Scientist: The target is a PAAR-like protein from Pseudomonadota: MPGFLLHSGALVTCSHLGTAEPMTVSPQVSVSGQPIVTQTSTYGVTACQLPTVSSGAPPCASASWLCGATQVFSNGAPVLLTDSQSVCAPTGTPLIIGLTQFAVKGQ

The starting nanobody, numbered sequentially like the target, is: QVQLQESGGGLVQAGGSLRLSCAASGTISSDSPTGWYRQAPGKEREFVAAIFWNGSTNYADSVKGRFTISRDNAKNTVYLQMNSLKPEDTAVYYCAVLDYDYDYYDKNMYWGQGTQVTVSS

Computed backbone of the complex, before any changes:
């Protein structure tokens, strides 16, 4: 599916409103003045407010991507789009991809 | 400057209902992610529910099927409808809004002061 390219400044959260930030970026390509991110970029999650001692999973700490663009790559890795799928550890829940930019789409 | 005002808390018997409101003042985007959290005495604050920019929602397992989060964009207000209340739901309930600065890509969480919900058995 086409979607808008994610850049390093995009609003990304876990399902529990923890803030997710990329640990690496693709410096070769920028949109809206920010480097883009690719499928190989692990996201770090902070401020997830799940309790640390409850019977549920501990708070979201990191996330990885299950898929990215099928036709757009940076350094051999698919770029990420607003419809890219992810999974947080340890919760198993997805990142929620929000605001990025609306000028550049990819597949 | 963002300020959040919770209302709707109170004392209710088990099985009853309450509706919490979180009204935002200032220049907040109507699609800003908003959540409800709660903290019971002697426990950590825990996630209750969130509503995101596209209207999607997420709930803690302990409240699924009983609580509903919704948003009225015209009033800049997020609601938490709490049905089938249990004594275990007794807590101070906080709303929180994640504000995103498009110019600087800053993400700031703003919290309300909290509203007490007490469910008697």
């Amino acid at each position: 599916m086409p979607g808008f390219l994610l850049h390093s400044g995009a609003l990304v959260t876990c399902s529990h409103l923890g803030t997710a930030e990329p640990m690496t970026v693709s410096p070769q390509v920028s949109v809206s003045g920010q480097p883009i991110v690719t499928q190989t970029s692990t996201y770090g999650v902070t401020a997830c407010q799940l309790p640390t001692v409850s019977s549920g999973a501990p708070p979201c700490a990191s996330a990885s991507w299950l898929c990215g663009a099928t036709q757009v790559f940076s350094n051999g890795a698919p770029v990420l789009l607003t419809d890219s799928q992810s999974v947080c550890a340890p919760t198993g829940t997805p990142l929620i991809i929000g605001l990025t930019q609306f000028a550049v789409k990819g597949q | 400057q963002v300020q959040l005002q919770e209302s709707g808390g109170g004392l209710v018997q088990a099985g009853g209902s309450l509706r919490l409101s979180c009204a935002a003042s200032g220049t907040i985007s109507s699609d800003s992610p908003t959540g409800w959290y709660r903290q019971a005495p002697g426990k950590e604050r825990e996630f209750v529910a969130a509503i995101f920019w596209n209207g999607s929602t997420n709930y803690a397992d302990s409240v699924k099927g009983r609580f509903t989060i919704s948003r009225d964009n015209a009033k800049n207000t997020v609601y938490l409808q709490m049905n089938s209340l249990k004594p275990e739901d007794t807590a101070v309930y906080y709303c929180a809004v994640l504000d995103y600065d498009y110019d600087y890509y800053d993400k700031n969480m703003y919290w309300g002061q909290g509203t007490q919900v007490t469910v008697s058995s």

Colleague: All structures and binding effects here are predicted from modelled interfaces, not measured.

Scientist: The first round changes the binder's threonine 34 to serine, tryptophan 53 to valine and tyrosine 105 to phenylalanine. On the target, Thr34 in CDR1 grazes Leu17. Trp53 in CDR2 lies against Leu11, Ile96, Ile97 and Gly98, hydrogen-bonding to Ile97's backbone. Tyr105 in CDR3 meets His7, Gly9 and Gln34, bonding to Ser32's backbone. Does this make a better binder?

Colleague: Yes, in the prediction, so all three mutations stay. Ser34 still grazes the target's Leu17, Val53 rests on its Gly98 and Leu99, and Phe105 keeps the ring contacts without the hydrogen bond. The contacts don't explain the gain, but both lost bonds seem dispensable.

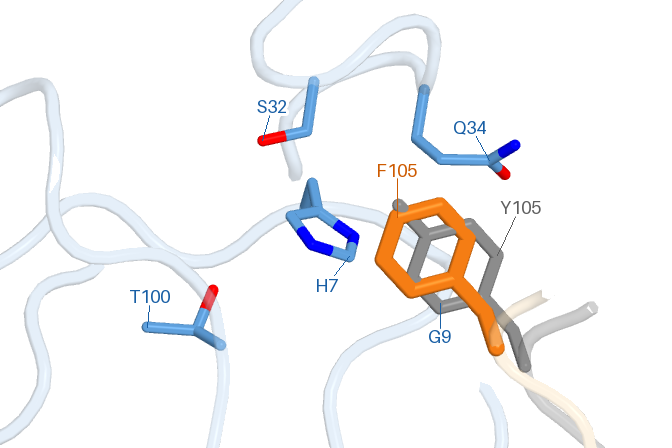
Tyrosine 105 to phenylalanine, old side chain gray and new orange, with target His7, Gly9, Ser32 and Gln34 in blue. Dashes in these pictures mark polar contacts in a single prediction; the text counts only contacts that most of the models share.

Scientist: Next come phenylalanine 52 to leucine, tyrosine 100 to aspartate and tyrosine 102 to asparagine. Phe52 in CDR2 covers target Ser15, Leu17 and Ile96. In CDR3, Tyr100 contacts target Ala10, Leu11 and Leu99 and hydrogen-bonds to Gly9's backbone, while Tyr102 has no steady partner. Is this variant stronger?

Colleague: No, it's predicted to be far weaker, with no reliable placement on the target. Removing rings from largely nonpolar patches, and putting a charge on one, probably costs too much.

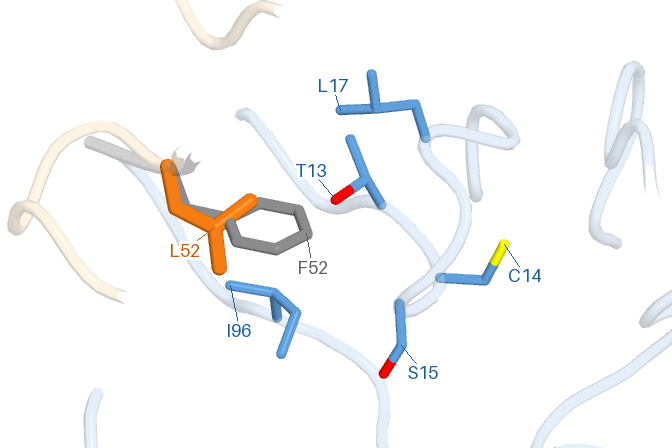
Phenylalanine 52 to leucine, overlaid on the earlier pose, near target Ser15, Leu17 and Ile96.

Scientist: Take phenylalanine 52 to methionine with leucine 98 to valine, in CDR3, where the leucine touches target Leu11. Does that favour binding or disfavour it?

Colleague: The prediction strongly disfavours it, and no convincing complex forms. Both replacements are hydrophobic, so shape may matter: methionine lacks a flat face, and valine has less reach.

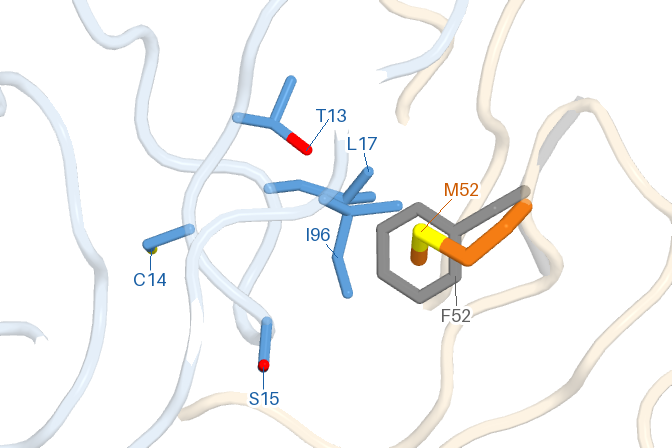
Phenylalanine 52 to methionine, overlaid on the earlier pose, near target Ser15, Leu17 and Ile96.

Scientist: In CDR2, what about alanine 50 to aspartate, phenylalanine 52 to isoleucine and valine 53 to isoleucine? Ala50 sits against target Leu17, and Val53 against Gly98 and Leu99. A better binder?

Colleague: No, a much worse one as modelled, with its position uncertain. Burying aspartate against leucine could be costly, as could losing the ring.

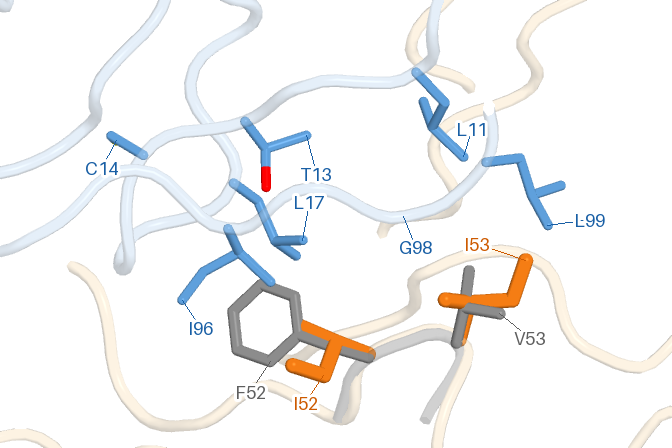
Phenylalanine 52 and valine 53, each to isoleucine, overlaid on the earlier pose, near target Leu17, Ile96 and Gly98.

Scientist: Now glycine 35 to methionine, asparagine 58 to isoleucine and tyrosine 100 to histidine. Gly35 in CDR1 skims target Leu17, and Asn58 in CDR2 hydrogen-bonds to the backbone of target Ser15. Is binding stronger?

Colleague: No, it's expected to be far weaker, and the binder finds no dependable fit. Methionine may crowd the site, isoleucine's side chain cannot hydrogen-bond, and histidine is smaller and more polar than tyrosine.

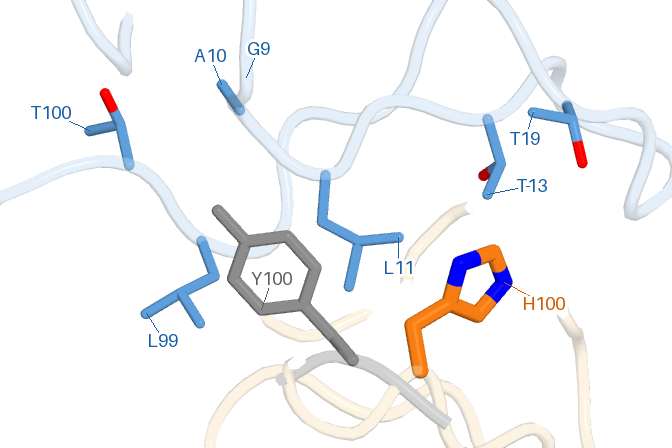
Tyrosine 100 to histidine, near target Gly9, Ala10, Leu11 and Leu99.

Scientist: Proline 33 to tyrosine comes with tyrosine 100 to tryptophan. Pro33, in CDR1, rests on target Leu11. Do larger rings favour binding?

Colleague: These heavily disfavour it in the model, leaving no trustworthy arrangement. Both residues border the target's Leu11, where room may be limited.

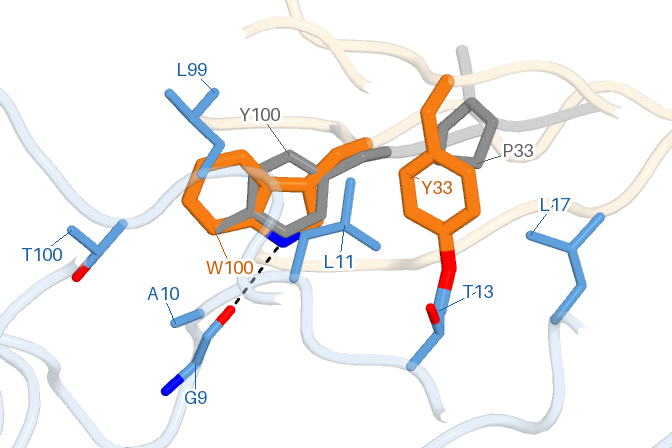
Proline 33 to tyrosine and tyrosine 100 to tryptophan, near target Gly9, Leu11 and Leu17.

Scientist: Consider proline 33 to serine, tyrosine 100 to isoleucine and lysine 107 to arginine. Lys107 in CDR3 forms a salt bridge with target Glu21, touches Leu11 and hydrogen-bonds to Ala10's backbone. Does the binder improve?

Colleague: No, it's predicted to be much worse, without a settled pose. Arginine keeps the charge but changes the geometry, and isoleucine has neither tyrosine's reach nor its hydroxyl. Either might contribute.

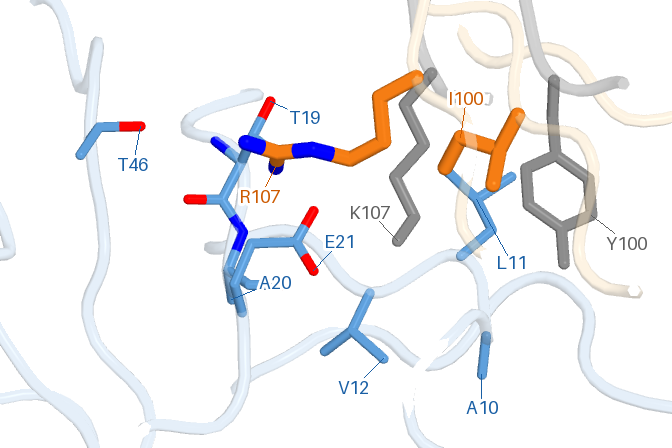
Lysine 107 to arginine and tyrosine 100 to isoleucine, overlaid on the earlier pose, near target Ala10, Leu11 and Glu21.

Scientist: Then proline 33 to arginine, serine 56 to arginine and phenylalanine 105 to tyrosine. Ser56 in CDR2 has no regular contact, and Phe105 lies on target His7, Gly9 and Gln34. Is this stronger?

Colleague: No, far weaker by prediction, with no credible docking. The starting design accommodated Tyr105, so I suspect the arginines, especially a long, charged side chain beside target Leu11.

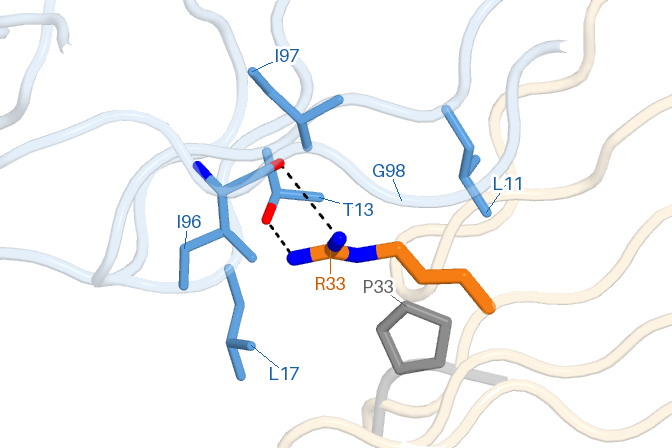
Proline 33 to arginine, near target Leu11, Leu17 and Ile96.

Scientist: How about aspartate 31 to tyrosine, serine 34 to phenylalanine and serine 56 to isoleucine? Asp31 in CDR1 and Ser56 lack steady partners, and Ser34 only brushes target Leu17. Is binding favoured?

Colleague: The prediction favours it, and this becomes the best design so far. Tyr31 reaches target Leu99 and Phe102, while Phe34 and Ile56 add no firm contact. The binder's Pro33 switches from Leu11 to Leu17, and its Val53 leaves Leu99. Covering a hydrophobic patch with Tyr31 plausibly helps, though that mutation isn't tested alone.

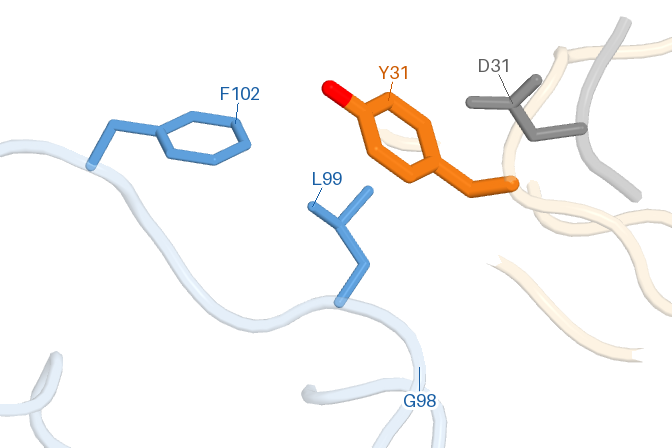
Aspartate 31 to tyrosine, near target Gly98, Leu99 and Phe102.

Scientist: On that design come proline 33 to leucine, valine 53 to serine and phenylalanine 105 to tyrosine. They start out against target Leu17, Gly98 and the His7 patch, respectively. A better binder?

Colleague: No, a worse one in the model. Leu33 spans target Leu11 and Leu17, and Tyr105 regains its bond to Ser32. But Ser53 loses Gly98, and the binder's framework Glu44 loosens its hold on target Thr52 and Val53. Those losses may outweigh the gains.

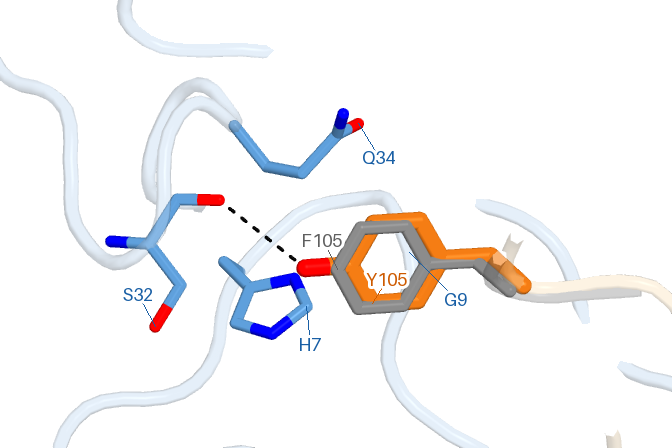
Phenylalanine 105 to tyrosine, near target His7, Gly9, Ser32 and Gln34.

Scientist: Next are tyrosine 31 to leucine, aspartate 99 to asparagine and phenylalanine 105 to tyrosine. Tyr31 covers target Leu99 and Phe102, while Asp99 in CDR3 has no lasting contact. Is the variant stronger?

Colleague: No, it's predicted to be weaker. Asn99 finds no partner, and Tyr105 again bonds to target Ser32. Leu31 keeps target Leu99 but misses Phe102, suggesting that a ring covers this patch better.

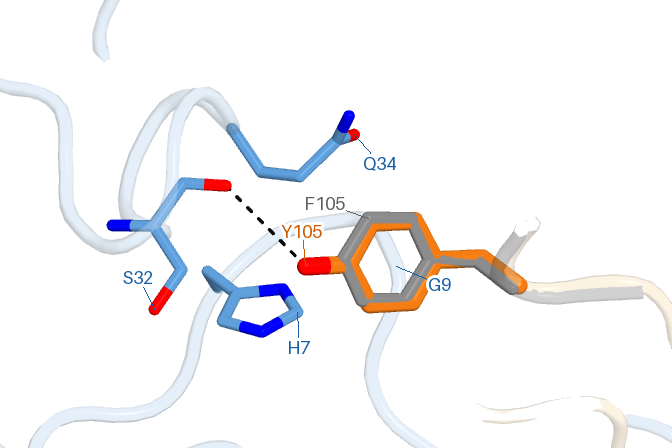
Phenylalanine 105 to tyrosine, beside target Ser32, His7, Gly9 and Gln34.

Scientist: Does tyrosine 31 to valine with phenylalanine 52 to asparagine favour binding? Those rings cover the target's Leu99 and Ile96 patches.

Colleague: It disfavours it, as computed. Val31 retains only target Leu99, and Asn52 only Ile96. The binder's Asn58 and Glu44 also lose hydrogen bonds to the backbones of target Ser15 and Val53. Smaller side chains may leave the interface less well seated.

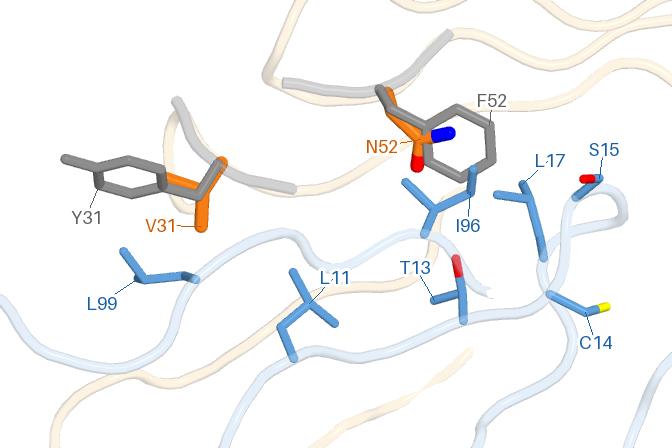
Tyrosine 31 to valine and phenylalanine 52 to asparagine, near target Leu17, Ile96 and Leu99.

Scientist: Now tyrosine 31 to glutamate, proline 33 to alanine and methionine 109 to tryptophan. Pro33 presses on target Leu17, which Met109 in CDR3 just skims. Is the binder better?

Colleague: No, it's modelled as worse. Trp109 settles against target Leu17 and hydrogen-bonds to Thr19, but Ala33 nearly loses Leu17, and Glu31 loses Phe102 while bringing charge beside Leu99. The weakened CDR1 contacts probably cost more than tryptophan adds.

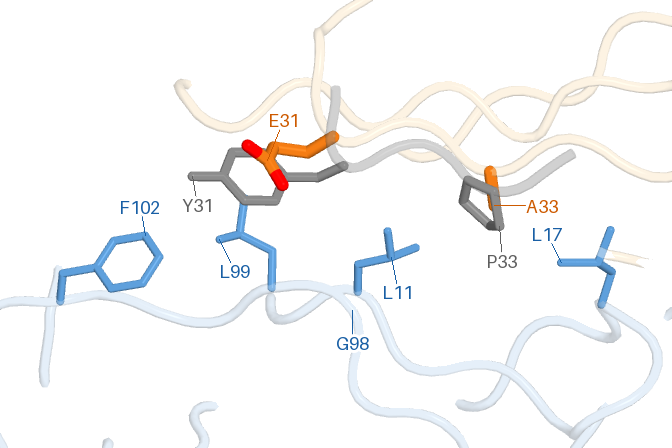
Tyrosine 31 to glutamate and proline 33 to alanine, near target Leu17, Leu99 and Phe102.

Scientist: Take proline 33 to asparagine, at the contact with target Leu17, and aspartate 99 to asparagine, which has no steady partner beforehand. Is this a stronger binder?

Colleague: Yes, it's predicted to be stronger, and both mutations carry forward. Asn33 keeps target Leu17, and Asn99 remains unpartnered. The binder's Asn54 gains a hydrogen bond to target Ile97's backbone, although Tyr31 loses target Phe102. The loops may settle differently without proline, but Asn99 could contribute too, despite appearing in an earlier loss.

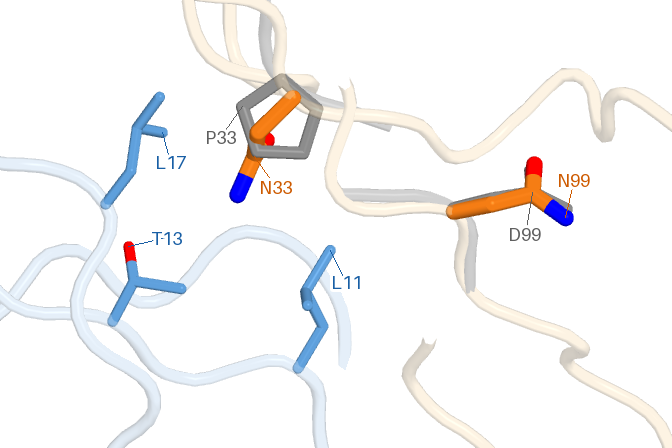
Proline 33 and aspartate 99, each to asparagine, near target Leu11, Thr13 and Leu17.

Scientist: From there come asparagine 33 to tyrosine, phenylalanine 34 to tyrosine and leucine 98 to isoleucine. Asn33 touches target Leu17, Phe34 grazes it, and Leu98 meets Leu11. Is binding favoured?

Colleague: It's strongly disfavoured in the prediction. Tyr33 contacts target Leu11, Thr13, Leu17 and Gly98, bonding to Gly98's backbone, while Tyr34 still only grazes Leu17. However, Ile98 moves from Leu11 to Leu17, the binder's Val53 loses Gly98, and its Glu44 loses target Val53. The ring at 33 may gain its contacts by displacing others.

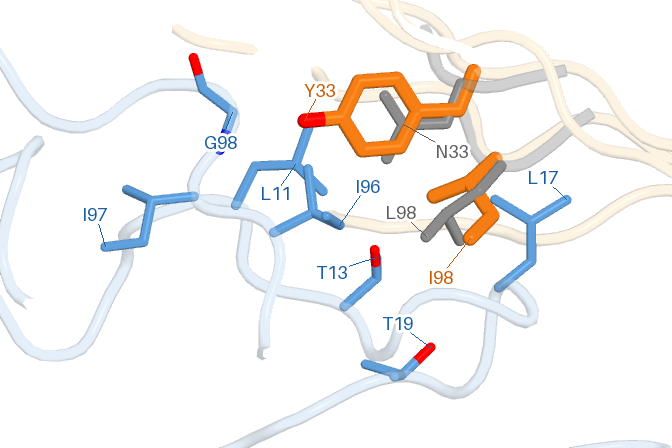
Asparagine 33 to tyrosine and leucine 98 to isoleucine, near target Leu11, Leu17 and Gly98.

Scientist: What about asparagine 33 to phenylalanine, leucine 98 to phenylalanine and phenylalanine 105 to tyrosine, at the contacts with target Leu17, Leu11 and His7? A better binder?

Colleague: No, far worse by prediction, with no clear binding position. New rings at both 33 and 98 could overfill the space around those target leucines.

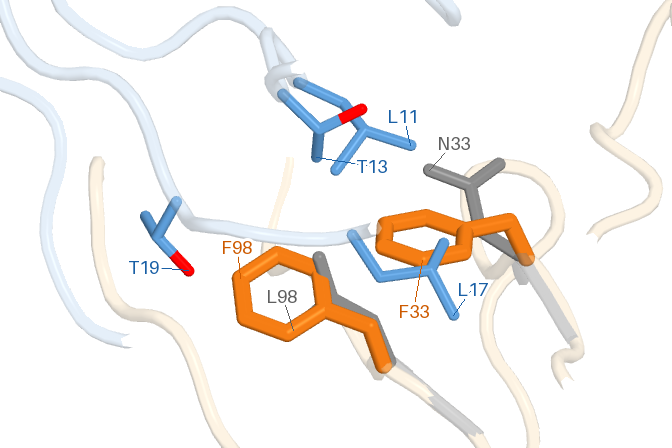
Asparagine 33 and leucine 98, each to phenylalanine, overlaid on the earlier pose, near target Leu11 and Leu17.

Scientist: Then phenylalanine 52 to serine, asparagine 54 to isoleucine and phenylalanine 105 to isoleucine. The rings cover the target's Ile96 and His7 patches, and Asn54 in CDR2 bonds to target Ile97. Is this stronger?

Colleague: No, it's expected to be much weaker, and its placement is unreliable. Giving up broad packing surfaces and a polar anchor together is the likely cause.

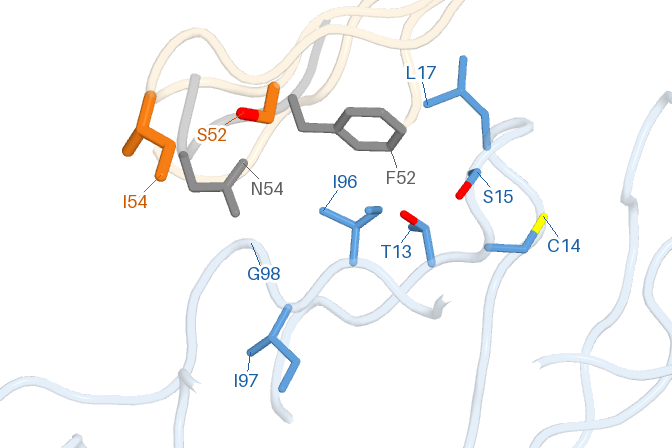
Phenylalanine 52 to serine and asparagine 54 to isoleucine, overlaid on the earlier pose, near target Leu17, Ile96 and Ile97.

Scientist: Does asparagine 33 to tyrosine with tyrosine 100 to phenylalanine favour binding? Asn33 touches target Leu17, and Tyr100 lies on Ala10, Leu11 and Leu99, bonding to Gly9.

Colleague: The model sharply disfavours it and finds no convincing fit. Losing the hydroxyl may break the bond to target Gly9, but Tyr33 appears in other large losses and could be responsible.

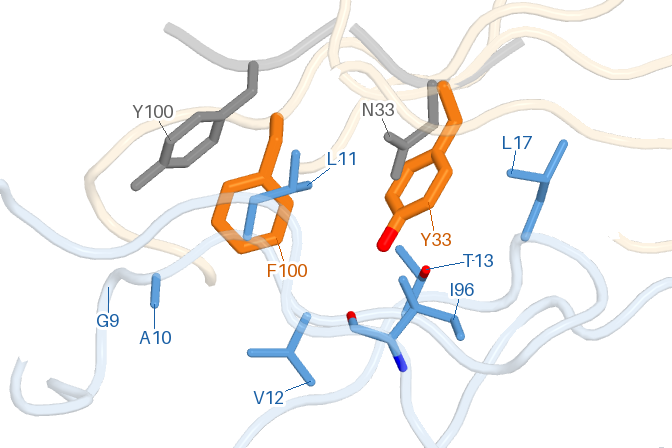
Asparagine 33 to tyrosine and tyrosine 100 to phenylalanine, overlaid on the earlier pose, near target Gly9, Leu11 and Leu17.

Scientist: Which design is best overall?

Colleague: The one carrying Tyr31, Asn33, Phe34, Val53, Ile56, Asn99 and Phe105. It is predicted to bind far better than the start, with moderate confidence in its interface: QVQLQESGGGLVQAGGSLRLSCAASGTISSYSNFGWYRQAPGKEREFVAAIFVNGITNYADSVKGRFTISRDNAKNTVYLQMNSLKPEDTAVYYCAVLNYDYDYFDKNMYWGQGTQVTVSS

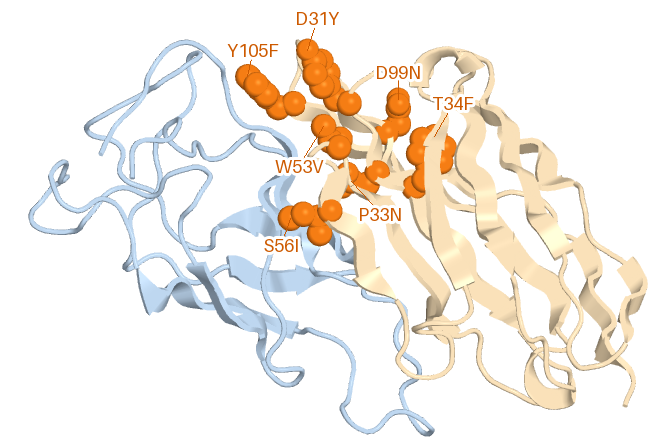
The final complex, target pale blue and binder pale orange, with changed side chains as orange spheres.

Scientist: What does this target want from a binder?

Colleague: The predictions favour hydrophobic cover for its Leu11, Leu17, Ile96 and Leu99, supplied by the binder's Tyr31, Ala50, Phe52, Ile56, Leu98 and Tyr100, with Phe105 by target His7. Around that, they favour keeping hydrogen bonds to the target's backbone from Asn54, Asn58 and Tyr100, and Lys107's salt bridge to target Glu21. The binder's framework takes part too, with Tyr37 bonding to target His16 and Glu44 to the Thr52 loop.

They disfavour bulk at binder position 33, smaller residues in place of Tyr31, and charges against the target's leucines. Every variant replacing Phe52, Leu98 or Tyr100 fares worse. Since mutations always come in groups, these preferences remain inferences.